Interviewer: What stands out at this site on the TIR domain-containing protein from Bacteroidota?

Designer: A phenylalanine on a helix, with a tryptophan and a tyrosine nearby and charged residues around the edges. All the structures and outcomes here are computed, not measured.

Interviewer: The target reads: MEGINRALKSQTLNKSPRIFESISNDDVPCVFISYQRKDEEYAEEVANYITSKQLDVYFDLEDNDLKQQNQIANPKGVTNAIKKGLNQSQYIIVIVSPNTYRSLWVPFEVGYAFDKKGEKMKILRHKGIEKSRMPDYLKVKELLQGTISLNRFLDSIRKENLIYESLEKGGKIKSFSSFNSNPLNKYLDNE

The starting design, an 83-residue minibinder, reads: MTKEELLKWFVDTFAKFLKESKDESLSEEDRKDARAFLKGKADAREIIIENYDITEEDIDEELDRKYGMKGEMEKFIEEIKNE

Modelled complex:
């Protein structure tokens, strides 16, 4: 059973079994996917990858559209959307790409998310962004370079709940790091 | 986020990262990260002034009032201009 997108009412109201019978809804870790509209397809595939490995996401197309459309005209709307996603999740991944990494709102979002989440905030680098061209505020230890570092982070999230470790040892689920082929390879380096 | 919440957050985190960037008890990596976030705040400052009713003087006054850091934001901005 996959994780859910907590931003979709149909998935939060559905009484279907969670990932496993022995794990409660409140115990499933949730990752907020913060992204700009130009990155929607990429961000959605990241979200689907995460839910396919038994974690929840907060991935809200409507809040992100508001963020993108109103950055100049409605800064309170942008900051409220970020706060809403952070309140719904324990972790955040900030998506950046060649088309978005220099957006004026990225330094605000990254700084705010790090203040609220610390090491539970990560920045995911798209392979199209040259490392030497990244702004200094993205060159932090919280930067995920590609699939390997992303998987290591996601595995660390699951390890905080002992039920995932037990299920891995029983062969009922596999760690993120055990996959040799990654559907995100078209967006991410193998780092 | 209200104007007051944003000003408080901006000032508090500037003060925090400025102190951390100079804190010898933190690792070199943590000090570098703190400075990276300070550079991000310099960029974010322009958005805040343009889009909220918050001035450079509001920021400086709150920094001074709460942390005794009069002029530190402007000093930092000038420092990074010369890099």
């Amino acid at each position: 059973m996959e994780g859910i997108n907590r931003a979709l009412k149909s998935q939060t109201l559905n009484k279907s079994p969670r990932i496993f019978e022995s794990i409660s809804n409140d115990d499933v870790p949730c990752v907020f996917i913060s992204y700009q509209r130009k990155d929607e397809e990429y961000a959605e595939e990241v979200a689907n990858y995460i839910t396919s490995k038994q974690l929840d996401v907060y991935f809200d197309l409507e809040d992100n559209d508001l963020k993108q459309q109103n950055q100049i005209a409605n800064p309170k709307g942008v900051t409220n959307a970020i706060k809403k996603g952070l309140n719904q999740s324990q972790y955040i991944i900030v998506i950046v790409s060649p088309n978005t990494y220099r957006s004026l709102w990225v330094p605000f979002e990254v700084g705010y998310a790090f203040d609220k989440k610390g090491e539970k905030m990560k920045i995911l680098r798209h392979k199209g962004i040259e490392k030497s061209r990244m702004p200094d505020y993205l060159k932090v230890k919280e930067l995920l370079q590609g699939t390997i570092s992303l998987n290591r982070f996601l595995d660390s999230i699951r390890k905080e709940n002992l039920i995932y470790e037990s299920l891995e040892k029983g062969g009922k689920i596999k760690s993120f790091s055990s996959f040799n082929s990654n559907p995100l390879n078209k967006y991410l380096d193998n780092e | 986020m209200t104007k007051e919440e944003l000003l408080k957050w901006f000032v508090d985190t500037f003060a925090k990262f400025l102190k951390e960037s100079k804190d010898e008890s933190l690792s070199e990596e943590d000090r570098k990260d703190a400075r990276a976030f300070l550079k991000g705040k310099a960029d974010a400052r322009e958005i805040i002034i343009e889009n909220y009713d918050i001035t450079e003087e509001d920021i400086d006054e709150e920094l001074d009032r709460k942390y005794g850091m009069k002029g530190e934001m402007e000093k930092f901005i000038e420092e990074i201009k010369n890099e």

How do they meet?

Designer: The binder's L6, W9 and A44 gather around that phenylalanine, the target's F108. Its first two helices supply most of the contacts.

Interviewer: Take E29→F, in the binder's second helix, where the glutamate lies against the target's K141.

Designer: That is expected to hurt badly, and the variant has no reliable placement on the target. Removing a negative charge beside a lysine may be part of the cost.

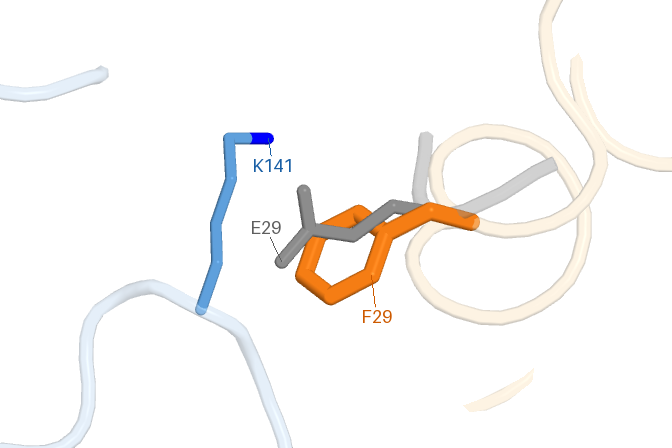
E29→F near the target's K141, overlaid on the earlier pose, with the old side chain gray, the new one orange and target residues blue. Only one of the repeated predictions is pictured each time, with dashes for its possible hydrogen bonds; some don't hold up in repeat predictions, and the text doesn't count them.

Interviewer: What about S21→A, at a first-helix serine with no consistent target contact?

Designer: It is predicted to be beneficial, so it becomes the running best. Alanine stays clear of the target too, and the binder's F37 loses touch with the target's V110. The contacts don't explain the gain, though alanine may steady the helix.

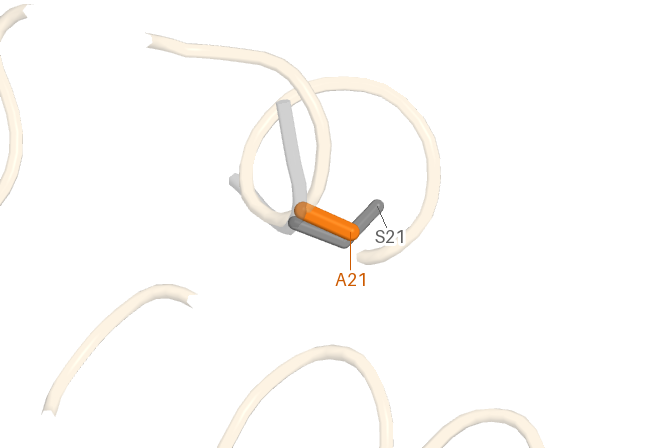
S21→A, with no target residue close enough to draw.

Interviewer: E46→K reverses a charge in the second helix, where the glutamate has no lasting contact with the target.

Designer: This is expected to help, and it joins A21 in the running best. Lysine finds no regular partner on the target either, so any effect is probably indirect, perhaps through the binder's charge balance.

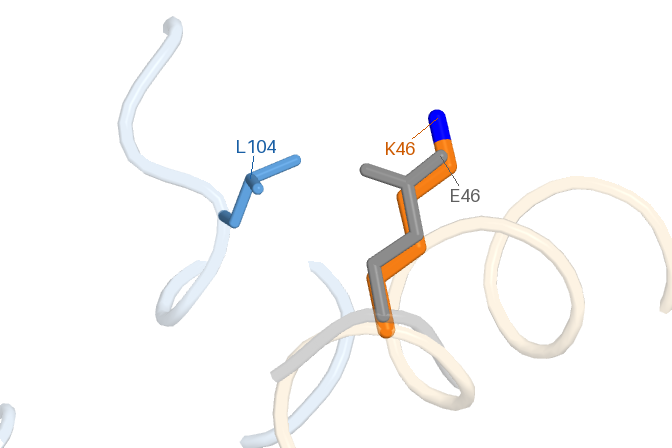
E46→K and the target's L104.

Interviewer: In the first helix, W9 rests against the target's F108, G111, Y112 and D115, and hydrogen-bonds to D115. How does W9→Y fare?

Designer: It is predicted to be strongly deleterious, leaving the binder's position uncertain. A single ring probably cannot cover that surface and place a hydrogen-bond donor as tryptophan does.

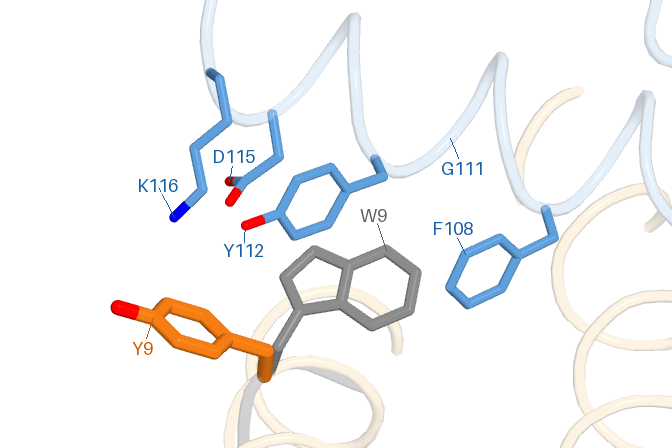
W9→Y, overlaid on the earlier pose, with the target's F108, G111, Y112, D115 and K116.

Interviewer: And Y52→Q? This loop tyrosine lies on the target's P75 and hydrogen-bonds to its backbone and to T79.

Designer: Expect it to hurt a great deal. No dependable complex emerges. Glutamine can form hydrogen bonds, but it lacks the flat ring that likely suits the proline.

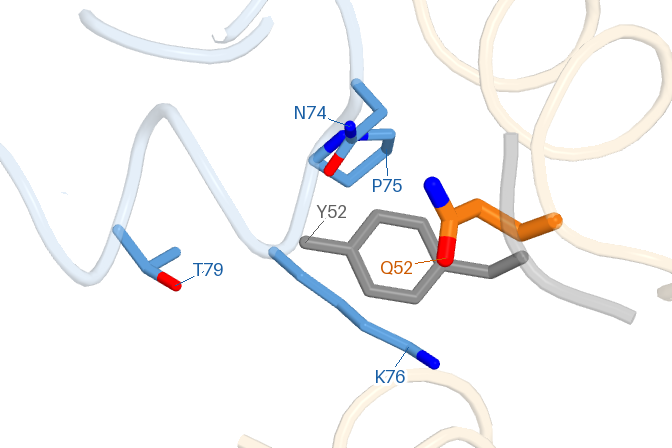
Y52→Q with the target's N74, P75, K76 and T79.

Interviewer: G40, in the second helix, just grazes the target's P107 and Y137. What does G40→W do?

Designer: The substitution is predicted to be highly deleterious, with no clear binding arrangement. The helix probably passes too close to the target here to admit a side chain that size.

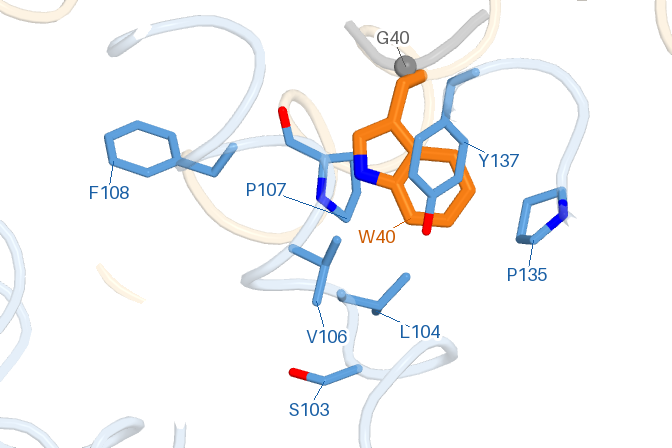
G40→W, overlaid on the earlier pose, with target residues including P107, F108 and Y137.

Interviewer: Back at E29, which only brushes the target's K141 in the running best, what about E29→L?

Designer: Like phenylalanine, leucine is expected to hurt severely and leaves the docking unresolved. So faint a contact hardly explains that. This edge position may simply prefer a charged, water-friendly residue to a greasy one.

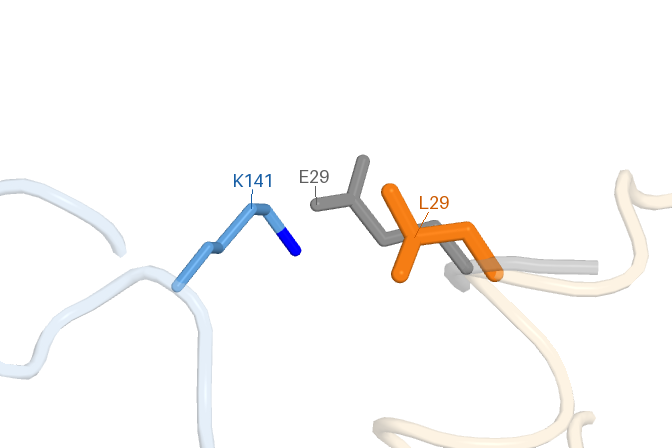
E29→L, overlaid on the earlier pose, with the target's K141.

Interviewer: N51→Q lengthens a second-helix side chain that sits against the target's P75.

Designer: It is predicted to be deleterious by a wide margin, and the complex becomes uncertain. The amide is retained, so the extra carbon may spoil a close fit, though the contacts don't establish that.

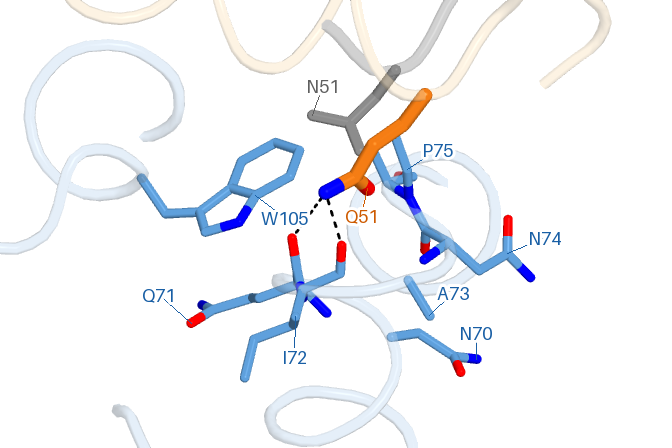
N51→Q with target residues including N74, P75 and W105.

Interviewer: The binder's K39, in the second helix, lies along the target's D136 and forms a salt bridge with it. What happens with K39→E?

Designer: That should hurt considerably, according to the prediction, which gives no trustworthy placement. Lysine's particular fit with D136 is presumably lost, and facing acids may also repel.

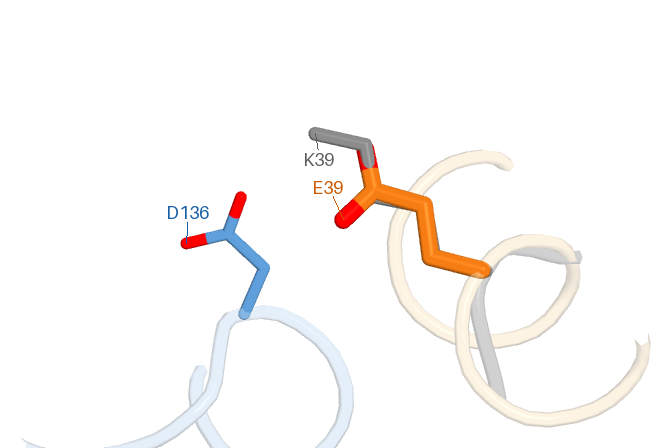
K39→E, overlaid on the earlier pose, with the target's D136.

Interviewer: At the binder's tip, M1 touches the target's T79, K83 and Y112, and its backbone hydrogen-bonds to N80. How about M1→E?

Designer: It is predicted to be very deleterious. Glutamate keeps no stable target contact, even with K83 available. Methionine's flexible, nonpolar chain probably settles against this patch, whereas a carboxylate prefers water.

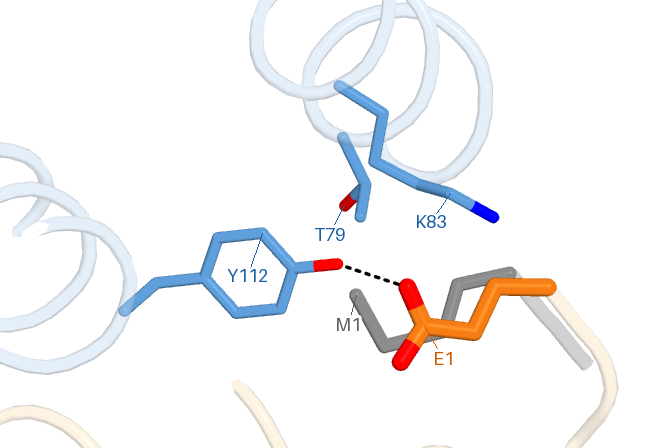
M1→E with the target's T79, K83 and Y112.

Interviewer: A36→S adds a hydroxyl in the second helix, where alanine lightly touches the target's D136, Y137, K139 and V140.

Designer: This is expected to hurt greatly, and the binder has no convincing position. The hydroxyl might be buried without a partner, or serine might weaken the helix. The light contacts don't settle it.

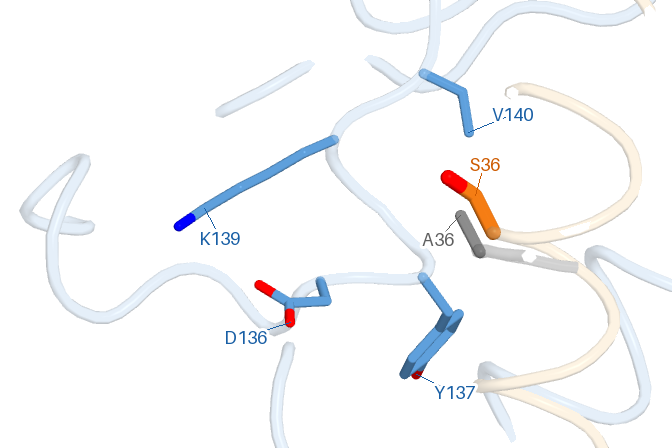
A36→S with the target's D136, Y137, K139 and V140.

Interviewer: Consider W9→H. The tryptophan spans the target's F108, G111 and Y112 and hydrogen-bonds to D115.

Designer: Histidine is predicted to be sharply deleterious, again without a reliable complex. It can offer a ring NH but is much smaller. Together with tyrosine, it suggests that this spot needs tryptophan's full size and shape.

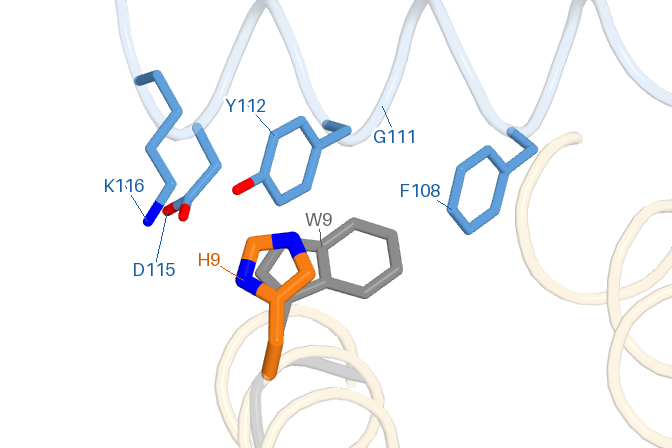
W9→H, overlaid on the earlier pose, with the target's F108, G111, Y112, D115 and K116.

Interviewer: F37, in the second helix, nestles against the target's F114 and V140. What of F37→Q?

Designer: The variant is expected to hurt binding substantially, and its orientation is undetermined. Both partners are hydrophobic, so a polar amide is likely a poor replacement for the ring.

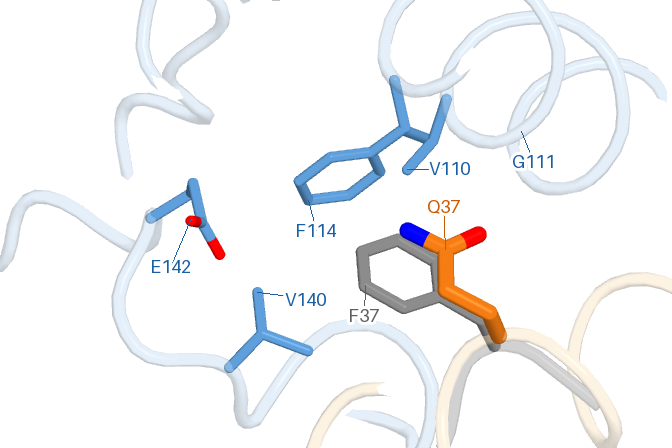
F37→Q with target residues including V110, F114 and V140.

Interviewer: The binder's F17 meets the target's F114 from the first helix. What does F17→I bring?

Designer: It is predicted to be heavily deleterious. Isoleucine turns up against the target's P75, elsewhere on the site, which suggests the binder has shifted. W9 no longer rests on D115, and the binder's D33 and Y52 lose their salt bridge to K141 and hydrogen bond to T79, respectively. A branched chain apparently cannot replace the contact between rings.

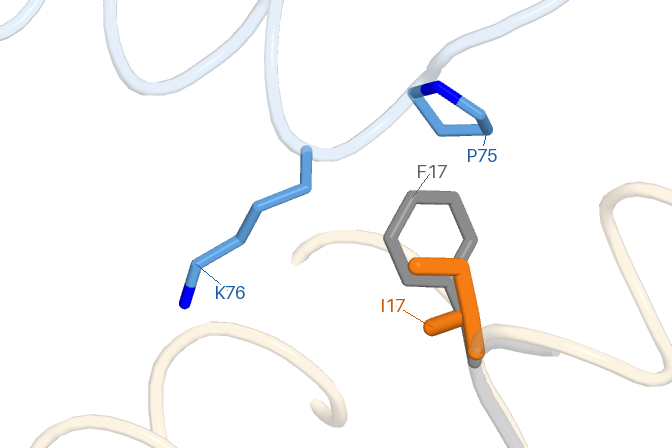
F17→I, with the old binder overlaid on the new pose, and the target's P75 and K76.

Interviewer: What about G40→V, where the glycine skims the target's P107 and Y137?

Designer: Valine is also expected to hurt badly, with no settled pose. It is much smaller than tryptophan, so the two results suggest there is very little room here.

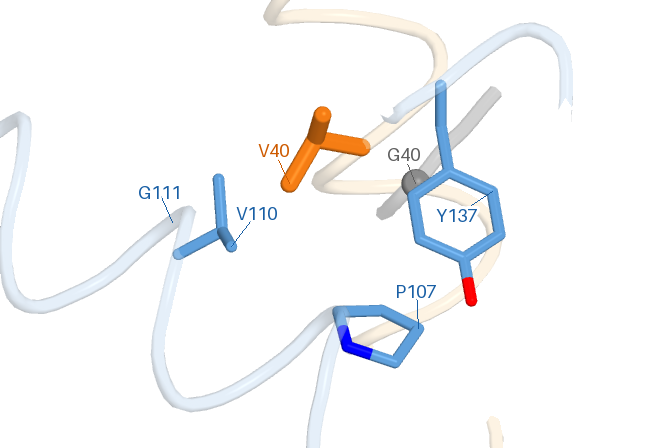
G40→V with the target's P107, V110, G111 and Y137.

Interviewer: K39→R keeps the positive charge of the lysine that pairs with the target's D136.

Designer: It is predicted to be strongly deleterious, and the binder cannot be placed with confidence. Charge alone therefore seems insufficient. Lysine's reach and compact tip may matter, since neither arginine nor glutamate stands in for it.

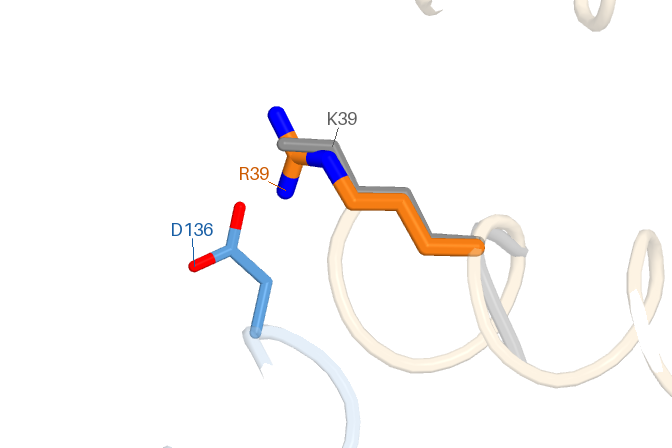
K39→R, overlaid on the earlier pose, with the target's D136.

Interviewer: T13→S removes a methyl group from a first-helix threonine that leans on the target's D115.

Designer: That is expected to help, and it becomes the running best. Serine hydrogen-bonds to D115, the binder's K16 gains a salt bridge to the same aspartate, and M1 adds a backbone hydrogen bond to T79. W9 stops resting on D115 but keeps its hydrogen bond, while Y52 loses its bond to the P75 backbone. Dropping the methyl may let polar groups approach the aspartate more easily.

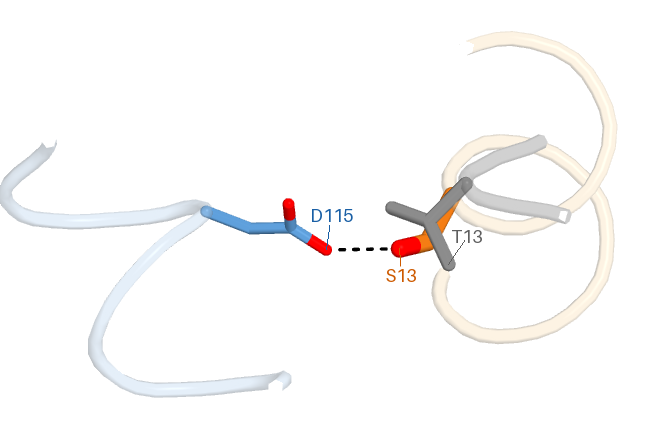
T13→S with the target's D115.

Interviewer: Which design is best overall?

Designer: The one carrying S21→A, E46→K and T13→S. It is predicted to bind far better than the start, with a confidently modelled interface.

Its sequence is: MTKEELLKWFVDSFAKFLKEAKDESLSEEDRKDARAFLKGKADARKIIIENYDITEEDIDEELDRKYGMKGEMEKFIEEIKNE

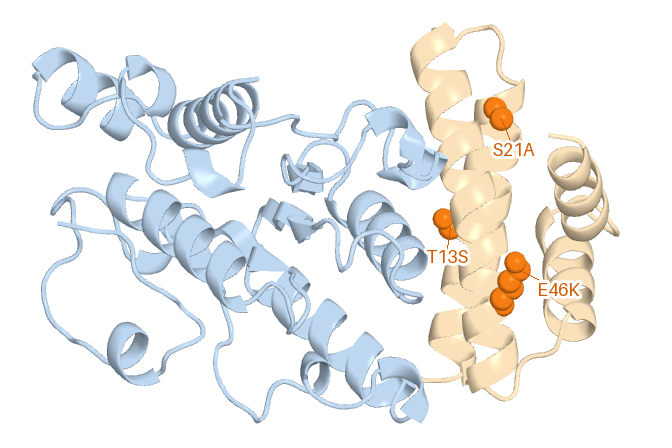
The final complex, with the target pale blue, the binder pale orange and the side chains that differ from the start as orange spheres.

Interviewer: So what does this target want from a binder?

Designer: The predictions favor aromatic rings on its nonpolar surfaces: the binder's W9 on F108 and Y112, F17 and F37 on F114, and Y52 on P75. They also favor methionine at binder position 1, short asparagine at 51, and very little bulk where the second helix passes close, with alanine at 36 and glycine at 40.

The target's charges are met by complementary groups. D115 takes hydrogen bonds from the binder's W9 and S13 and salt bridges from K16 and K41. D136 pairs with the binder's K39, K141 with D30 and D33, and K83 with E5. Away from direct contact, alanine at 21 and lysine at 46 are preferred.

The predictions argue against shrinking or removing those rings, crowding position 40, putting polar groups at 1 or 36, or making 29 hydrophobic. Even a similar side chain, such as arginine at 39 or glutamine at 51, is expected to hurt.